Q: What surface does the binder cover on this target, a C-type lysozyme inhibitor domain-containing protein from Bacteroidota?

The target sequence: MKKTLFSTLFFAISTISLAQMVGNDKTKHGCITSAGYTYSFIKKDCIKVFEQEIKLLSVKDETSFQKQTCIIFSKNNKKAEVFLDSIEGTVLTRTGKKGNYTWKNGDITVGKNTGYYIKKGDNIIYSQ

The starting design, an 88-residue minibinder: DKLKEKVLEEIENESKEFLKKYLPEIKKSKNPEIKKLWFELRIAYNDFYYSLKSSKEEYSKEELEKEKEKQFQILKEKREKIIEKLKQ

A model of the two together, with the target as the first chain:
């Protein structure tokens, strides 16, 4: 009788573990994307994009809910990080002169006019 | 559950109705305050929608109704502010 009760508890524990494994789609950084987490290289942590201070919306499809990204700056402002449909951020390096900075990585540019924008090539893809 | 999905649908429908009626005027406006309010309204809709959609917690009916009333009132106030500014 006692062995049967322990087997029942073992199955219950195994069920919980399996449910946790199915619910955990962790990245190589340990971020659980199904729970809305992505990795920030600047923060060195998993973050939720919609919780960040500097928020931008995709310029595409303004007739429904828009994709959202954010900008995270390094403390010295020499790096910017954005989140472009990836499991992890894209880190950009500051270029230009004081008063006219942009941050770039490949064809991705972050800049500011009235508000922040993100370009891919010559096209704005996110703005404030 | 079904109550959560109903609230998500209400958020979508309200957003679509507002866009259908006011988006052309908002896009034509040169008033920077309207542009700021428009961005803030869209963020508020996104925040409510995606925080609710991504939640894996069970809400009591009372908790969800209270949160729904709070958020829809905030959204209503933001929408009314834009409408008022468009009349100026």

A: It covers a patch of strands and loops, including the target's Lys55, Leu56 and Leu57 and the loop from Glu62 to Gln66. The binder's second helix lies across the patch, while its first meets that loop. All structures and changes in binding described here are computed, with no measurement to confirm them.

Q: How does the mutant with Ile43Val and Tyr45Trp, both in the binder's second helix, compare?

A: It is inferior by the score, so the starting design remains the parent sequence. Val43 still touches the target's Lys55 and Leu57, and Trp45 still meets Phe65. The unchanged partners leave the loss unexplained.

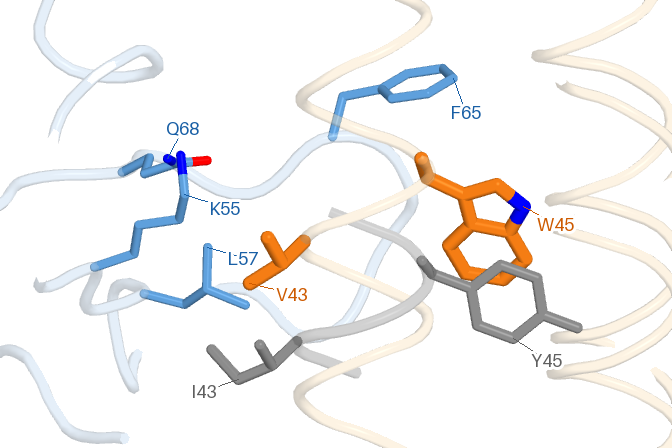
Ile43Val and Tyr45Trp near the target's Lys55, Leu57 and Phe65, with old side chains gray, new ones orange and target residues blue. These views use one predicted model apiece and draw its polar contacts as dashes; the description keeps to bonds found in a majority of the models.

Q: What about Lys56Glu, in the loop after the second helix?

A: A predicted gain, making this the parent sequence. Lysine only grazes the target's Ser34, whereas glutamate rests against Ala35. Binder Ser15 and Ser54 gain hydrogen bonds to target Ser64 and Lys48, although binder Arg42 loses its salt bridge to Glu62. Reversing the charge may help the binder settle near Lys48.

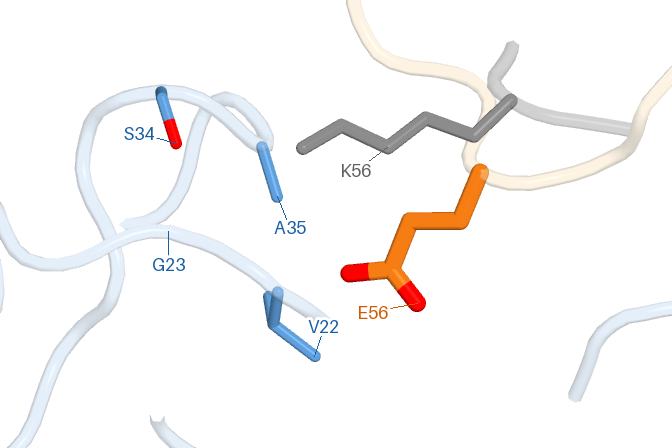
Lys56Glu beside the target's Ser34 and Ala35.

Q: And Ile11Phe in the first helix, with Glu56Lys?

A: The predicted loss is large. Ile11 touches the target's Phe65, but the bulkier phenylalanine finds no lasting partner. Lys56 gives up Ala35, the binder shifts, and both new hydrogen bonds disappear.

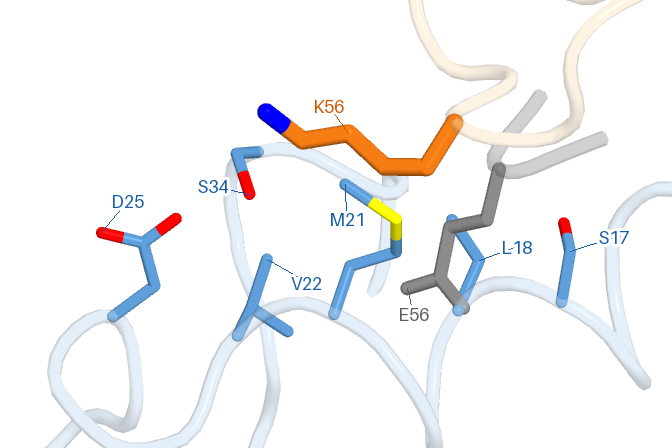
Glu56Lys near the target's Val22 and Ser34, with the old binder laid onto the new pose.

Q: What do Phe39His and Asn46Met do in the second helix?

A: This mutant is far inferior by the score and cannot be placed reliably on the target. In the parent sequence, Phe39 lies against the target's Leu56, Leu57 and Gln128, while Asn46 hydrogen-bonds to Gln68 and the Gln66 backbone. Histidine is more polar and methionine lacks the amide, so either could be responsible.

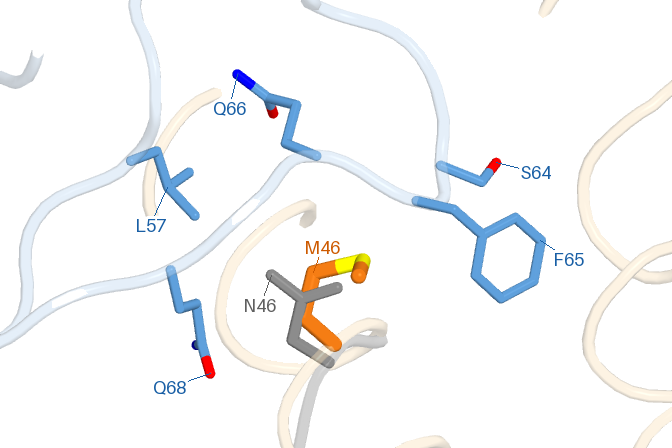
Asn46Met near the target's Phe65, Gln66 and Gln68.

Q: How does Phe39Tyr fare alone?

A: It brings a large predicted loss. Tyrosine keeps the target's Gln128 and hydrogen-bonds to the Lys55 backbone, but leaves both leucines as the binder shifts. Satisfying the added hydroxyl seems to cost the ring its hydrophobic seat.

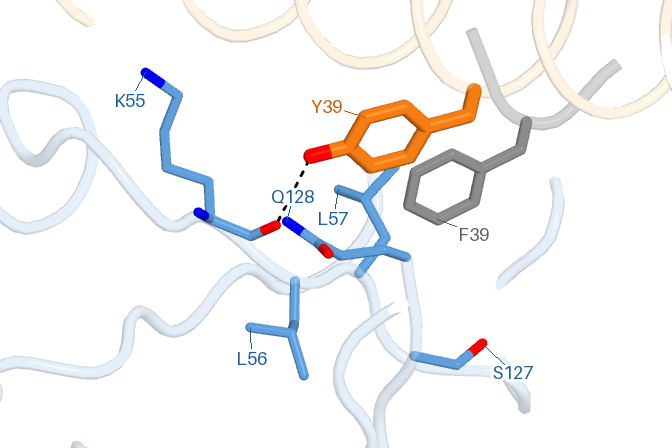
Phe39Tyr beside the target's Lys55, Leu56, Leu57 and Gln128.

Q: What happens with Arg42Ala in the second helix and Glu56Tyr in the loop?

A: The score ranks it far inferior. Arg42 touches the target's Leu57 and hydrogen-bonds to Gln66, while the short alanine retains only Leu57. Tyr56 reaches Ile16 as well as Ala35, but the binder moves and its Asn46 loses the bond to Gln68. The swaps' separate effects are unknown.

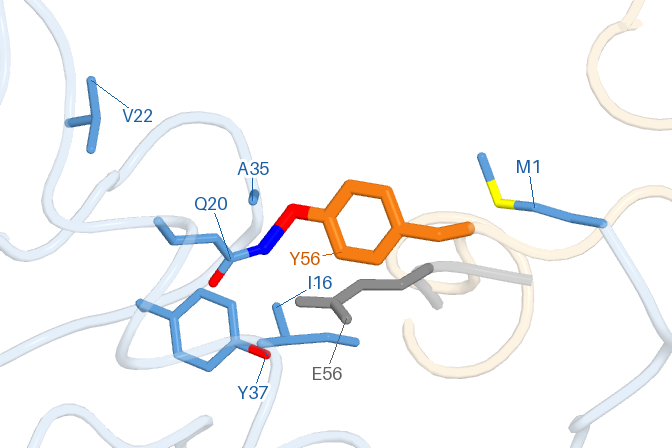
Glu56Tyr near the target's Ile16 and Ala35.

Q: And Lys27Leu, in the first helix?

A: That is a predicted loss. Both side chains touch the target's Glu62, but leucine offers no positive charge to complement it, a plausible cause. Binder Ser15 and Tyr45 also lose hold of the target's Ser64.

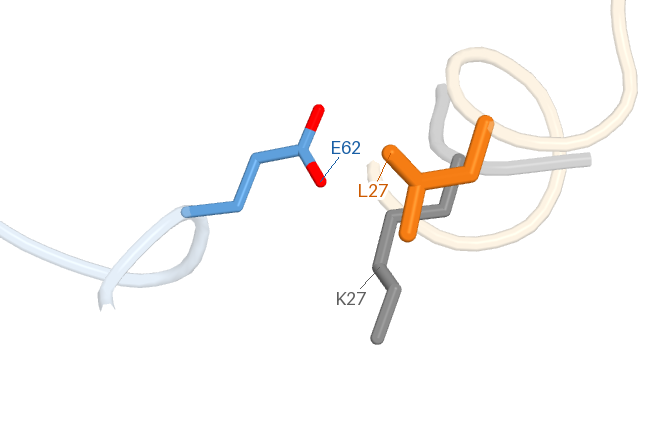
Lys27Leu beside the target's Glu62.

Q: What of Tyr49Lys in the second helix, paired with Glu56Phe?

A: By the score, the pair is inferior. Lys49 still meets the target's Phe65, though without an aromatic ring to lay against it. Phe56 adds target Ile32 to the Ala35 contact but removes a negative charge. Either change might outweigh the added contact.

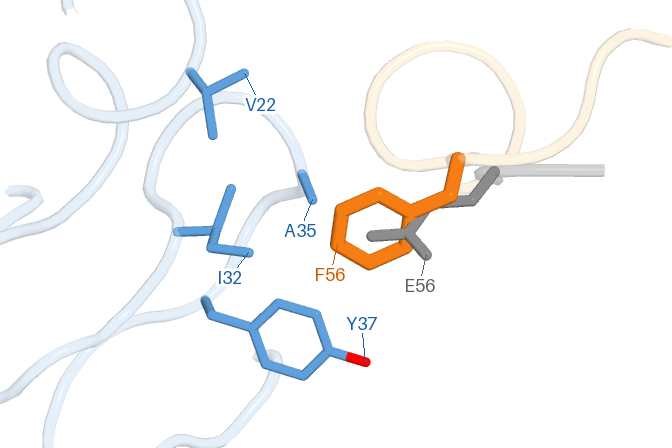
Glu56Phe near the target's Ile32 and Ala35.

Q: How about Leu19Met in the first helix with Phe39Val?

A: A large loss is predicted, with no dependable binding position. Leu19 only brushes the target's Ser64, whereas Phe39 covers Leu56 and Leu57. That makes the much smaller valine the likelier cause, though the swap is not isolated.

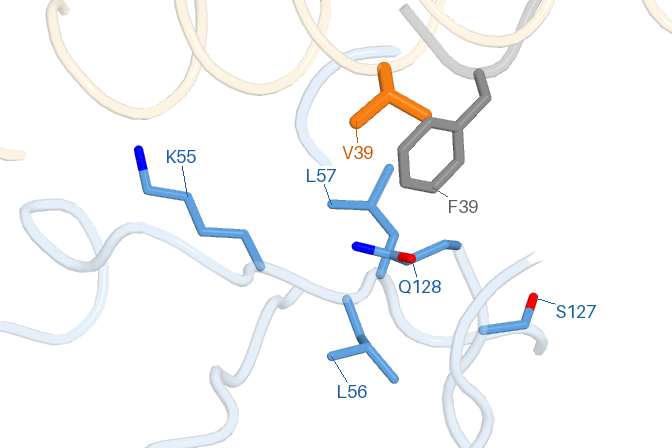
Phe39Val near the target's Leu56, Leu57 and Gln128.

Q: What follows from Glu12Asn in the first helix, plus Asn46His and Tyr49Leu?

A: The mutant is far inferior by the score, and its placement is uncertain. Glu12 and Tyr49 both touch the target's Phe65 in the parent sequence, and Asn46 bonds to Gln66 and Gln68. Altering them together may disturb the whole grip on that loop.

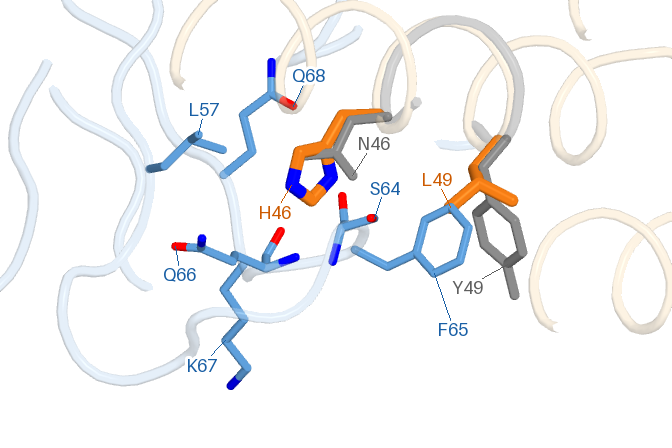
Asn46His and Tyr49Leu near the target's Phe65, Gln66 and Gln68, with the mutant laid onto the earlier pose.

Q: And Lys6Glu and Leu19Ala in the first helix, with Tyr50Asn in the second?

A: Together they give a predicted gain and become the parent sequence. Position 6 has no steady partner either way, and Asn50 keeps tyrosine's contact with the target's Phe50. Ala19 now touches Thr63, while binder Ser15, Lys16 and Leu23 gain contacts with Phe65, Ser64 and Glu62. Some contacts go, including binder Ile11's with Phe65. The small alanine may let the helix reseat, but no swap earns the credit alone.

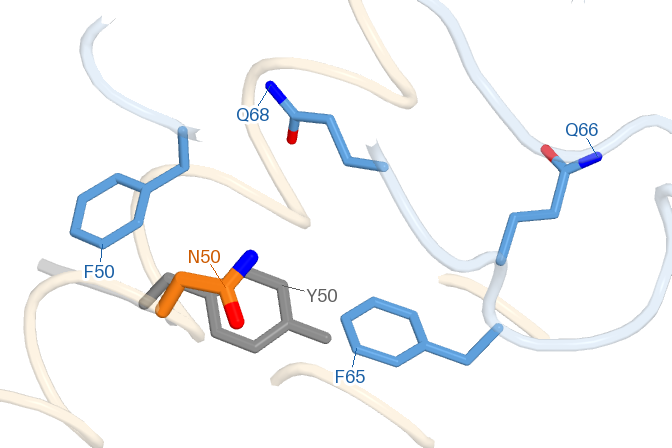
Tyr50Asn near the target's Phe50 and Gln68.

Q: What does Glu12Asn do alongside Asn50Asp?

A: The result is inferior by the score. The new residues keep their target partners, Phe65 and Phe50 respectively, but binder Ser15 loses Phe65 and Ile43 loses Gln68. A shorter side chain at 12 or a negative charge beside Phe50 could be the reason.

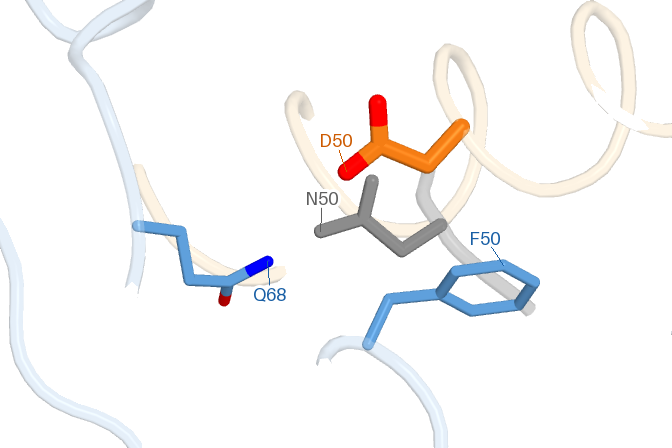
Asn50Asp near the target's Phe50 and Gln68.

Q: What about Tyr49Arg with Glu56Ser?

A: They yield a predicted loss. Arg49 stays against the target's Phe65, while the short Ser56 loses Ala35. Binder Asn46 and Ser54 gain hydrogen bonds to Gln68 and Lys48, which apparently do not compensate.

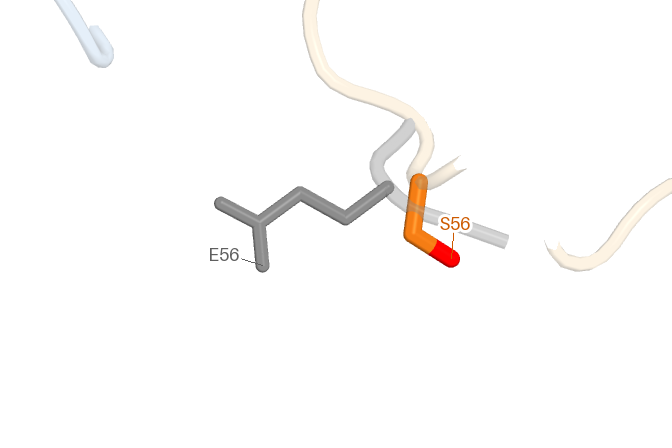
Glu56Ser, with the old binder laid onto the new pose and no target residue close enough to draw.

Q: How do Arg42Tyr and Asn46Tyr compare?

A: This mutant is far inferior by the score, with no trustworthy docked arrangement. In the parent sequence, Arg42 again forms a salt bridge with the target's Glu62 and bonds to Gln66, while Asn46 sits against Phe65. Two tyrosines remove that charge pairing and probably crowd the interface.

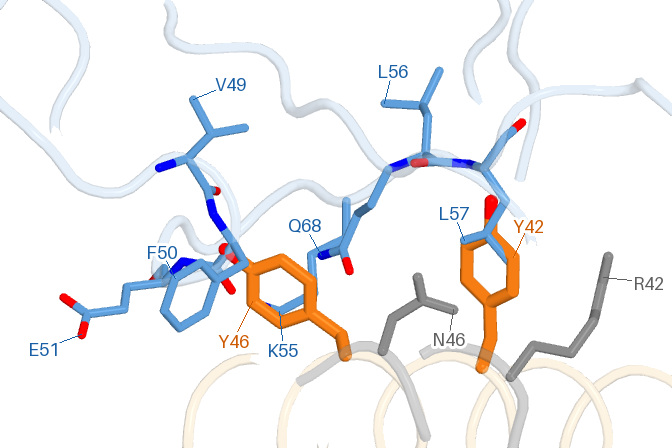
Arg42Tyr and Asn46Tyr near the target's Leu57 and Gln68, with the mutant laid onto the earlier pose.

Q: And Ala19Tyr, Phe39Tyr and, late in the second helix, Ser54Glu?

A: The prediction is a large loss. Tyr19 meets the target's Ser64 instead of Thr63, and Glu54 touches Phe50, which serine only skims. Tyr39 again trades the leucines for hydrogen bonding, here to the Lys55 backbone and Gln128, echoing its effect alone. Binder Trp38 and Arg42 both lose their bonds to Glu62.

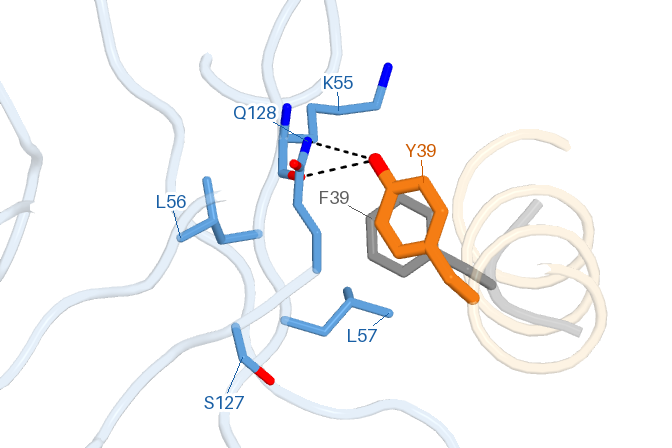
Phe39Tyr near the target's Lys55, Leu56, Leu57 and Gln128.

Q: What comes of Glu12Arg with Ser54Thr?

A: The pair is superior by the score and becomes the parent sequence. Arg12 keeps the target's Phe65, a ring that could suit its positive charge. Thr54 sits against Ala35 and Gly36, which serine merely grazes, perhaps thanks to its extra methyl group. Binder Asn46 also gains contact with Gln68. Either swap could supply the benefit.

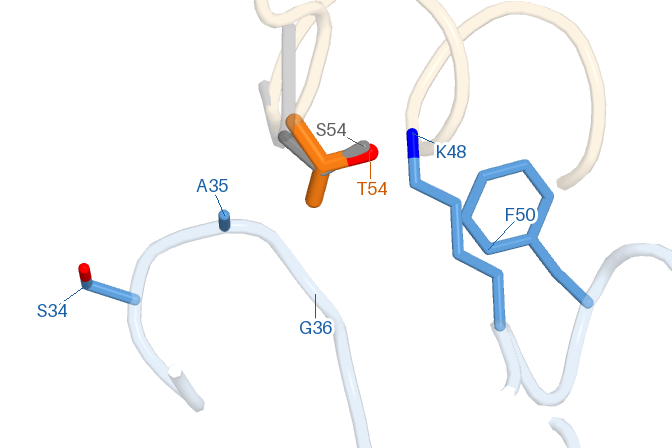
Ser54Thr beside the target's Ala35, Gly36 and Lys48.

Q: How does Phe39Leu fare?

A: It gives a predicted loss. Leucine retains the target's Leu57 and Gln128 but misses Leu56, and binder Ile43 loses Leu57 and Gln68. Hydrophobicity alone seems insufficient without the ring's reach.

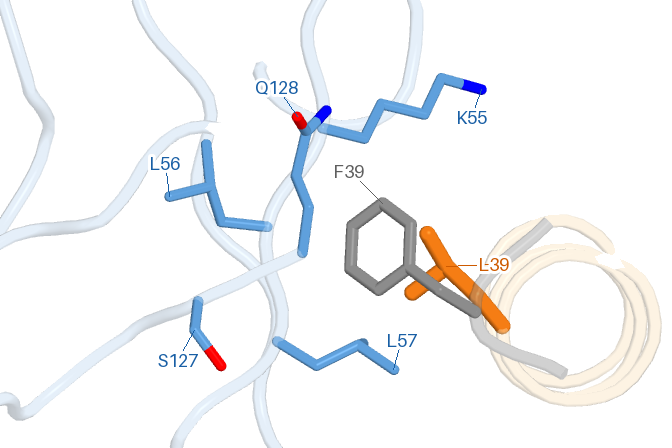
Phe39Leu beside the target's Leu56, Leu57 and Gln128.

Q: Which design is best overall?

A: The one carrying Lys6Glu, Glu12Arg, Leu19Ala, Tyr50Asn, Ser54Thr and Lys56Glu. It is far superior to the start by the score, and its interface is predicted with confidence.

Its sequence: DKLKEEVLEEIRNESKEFAKKYLPEIKKSKNPEIKKLWFELRIAYNDFYNSLKTSEEEYSKEELEKEKEKQFQILKEKREKIIEKLKQ

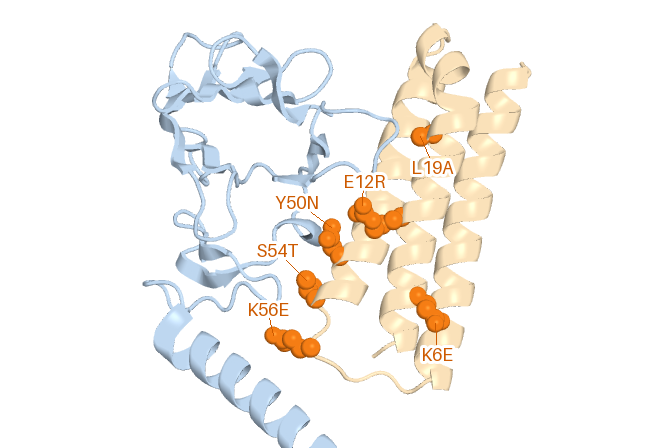
The final complex, with the target pale blue, the binder pale orange and side chains that differ from the start as orange spheres.

Q: What does this target want from a binder?

A: The predictions favor phenylalanine at binder position 39, over the target's Leu56 and Leu57, with Ile43 alongside. Around it they favor matched polar partners: binder Lys27, Trp38 and Arg42 for target Glu62, Asp47 for Lys55, and Asn46 for the Gln66 backbone. Binder Arg12 and Tyr49 flank the target's Phe65, a small Ala19 meets Thr63, Asn50 touches Phe50, and Thr54 and Glu56 cover Ala35.

Single swaps argue against a hydroxyl or a smaller side chain at 39, leucine at 27 and lysine at 56. Replacing Arg42, Asn46 or Tyr49 also looks unfavorable, though that evidence comes only from combined swaps.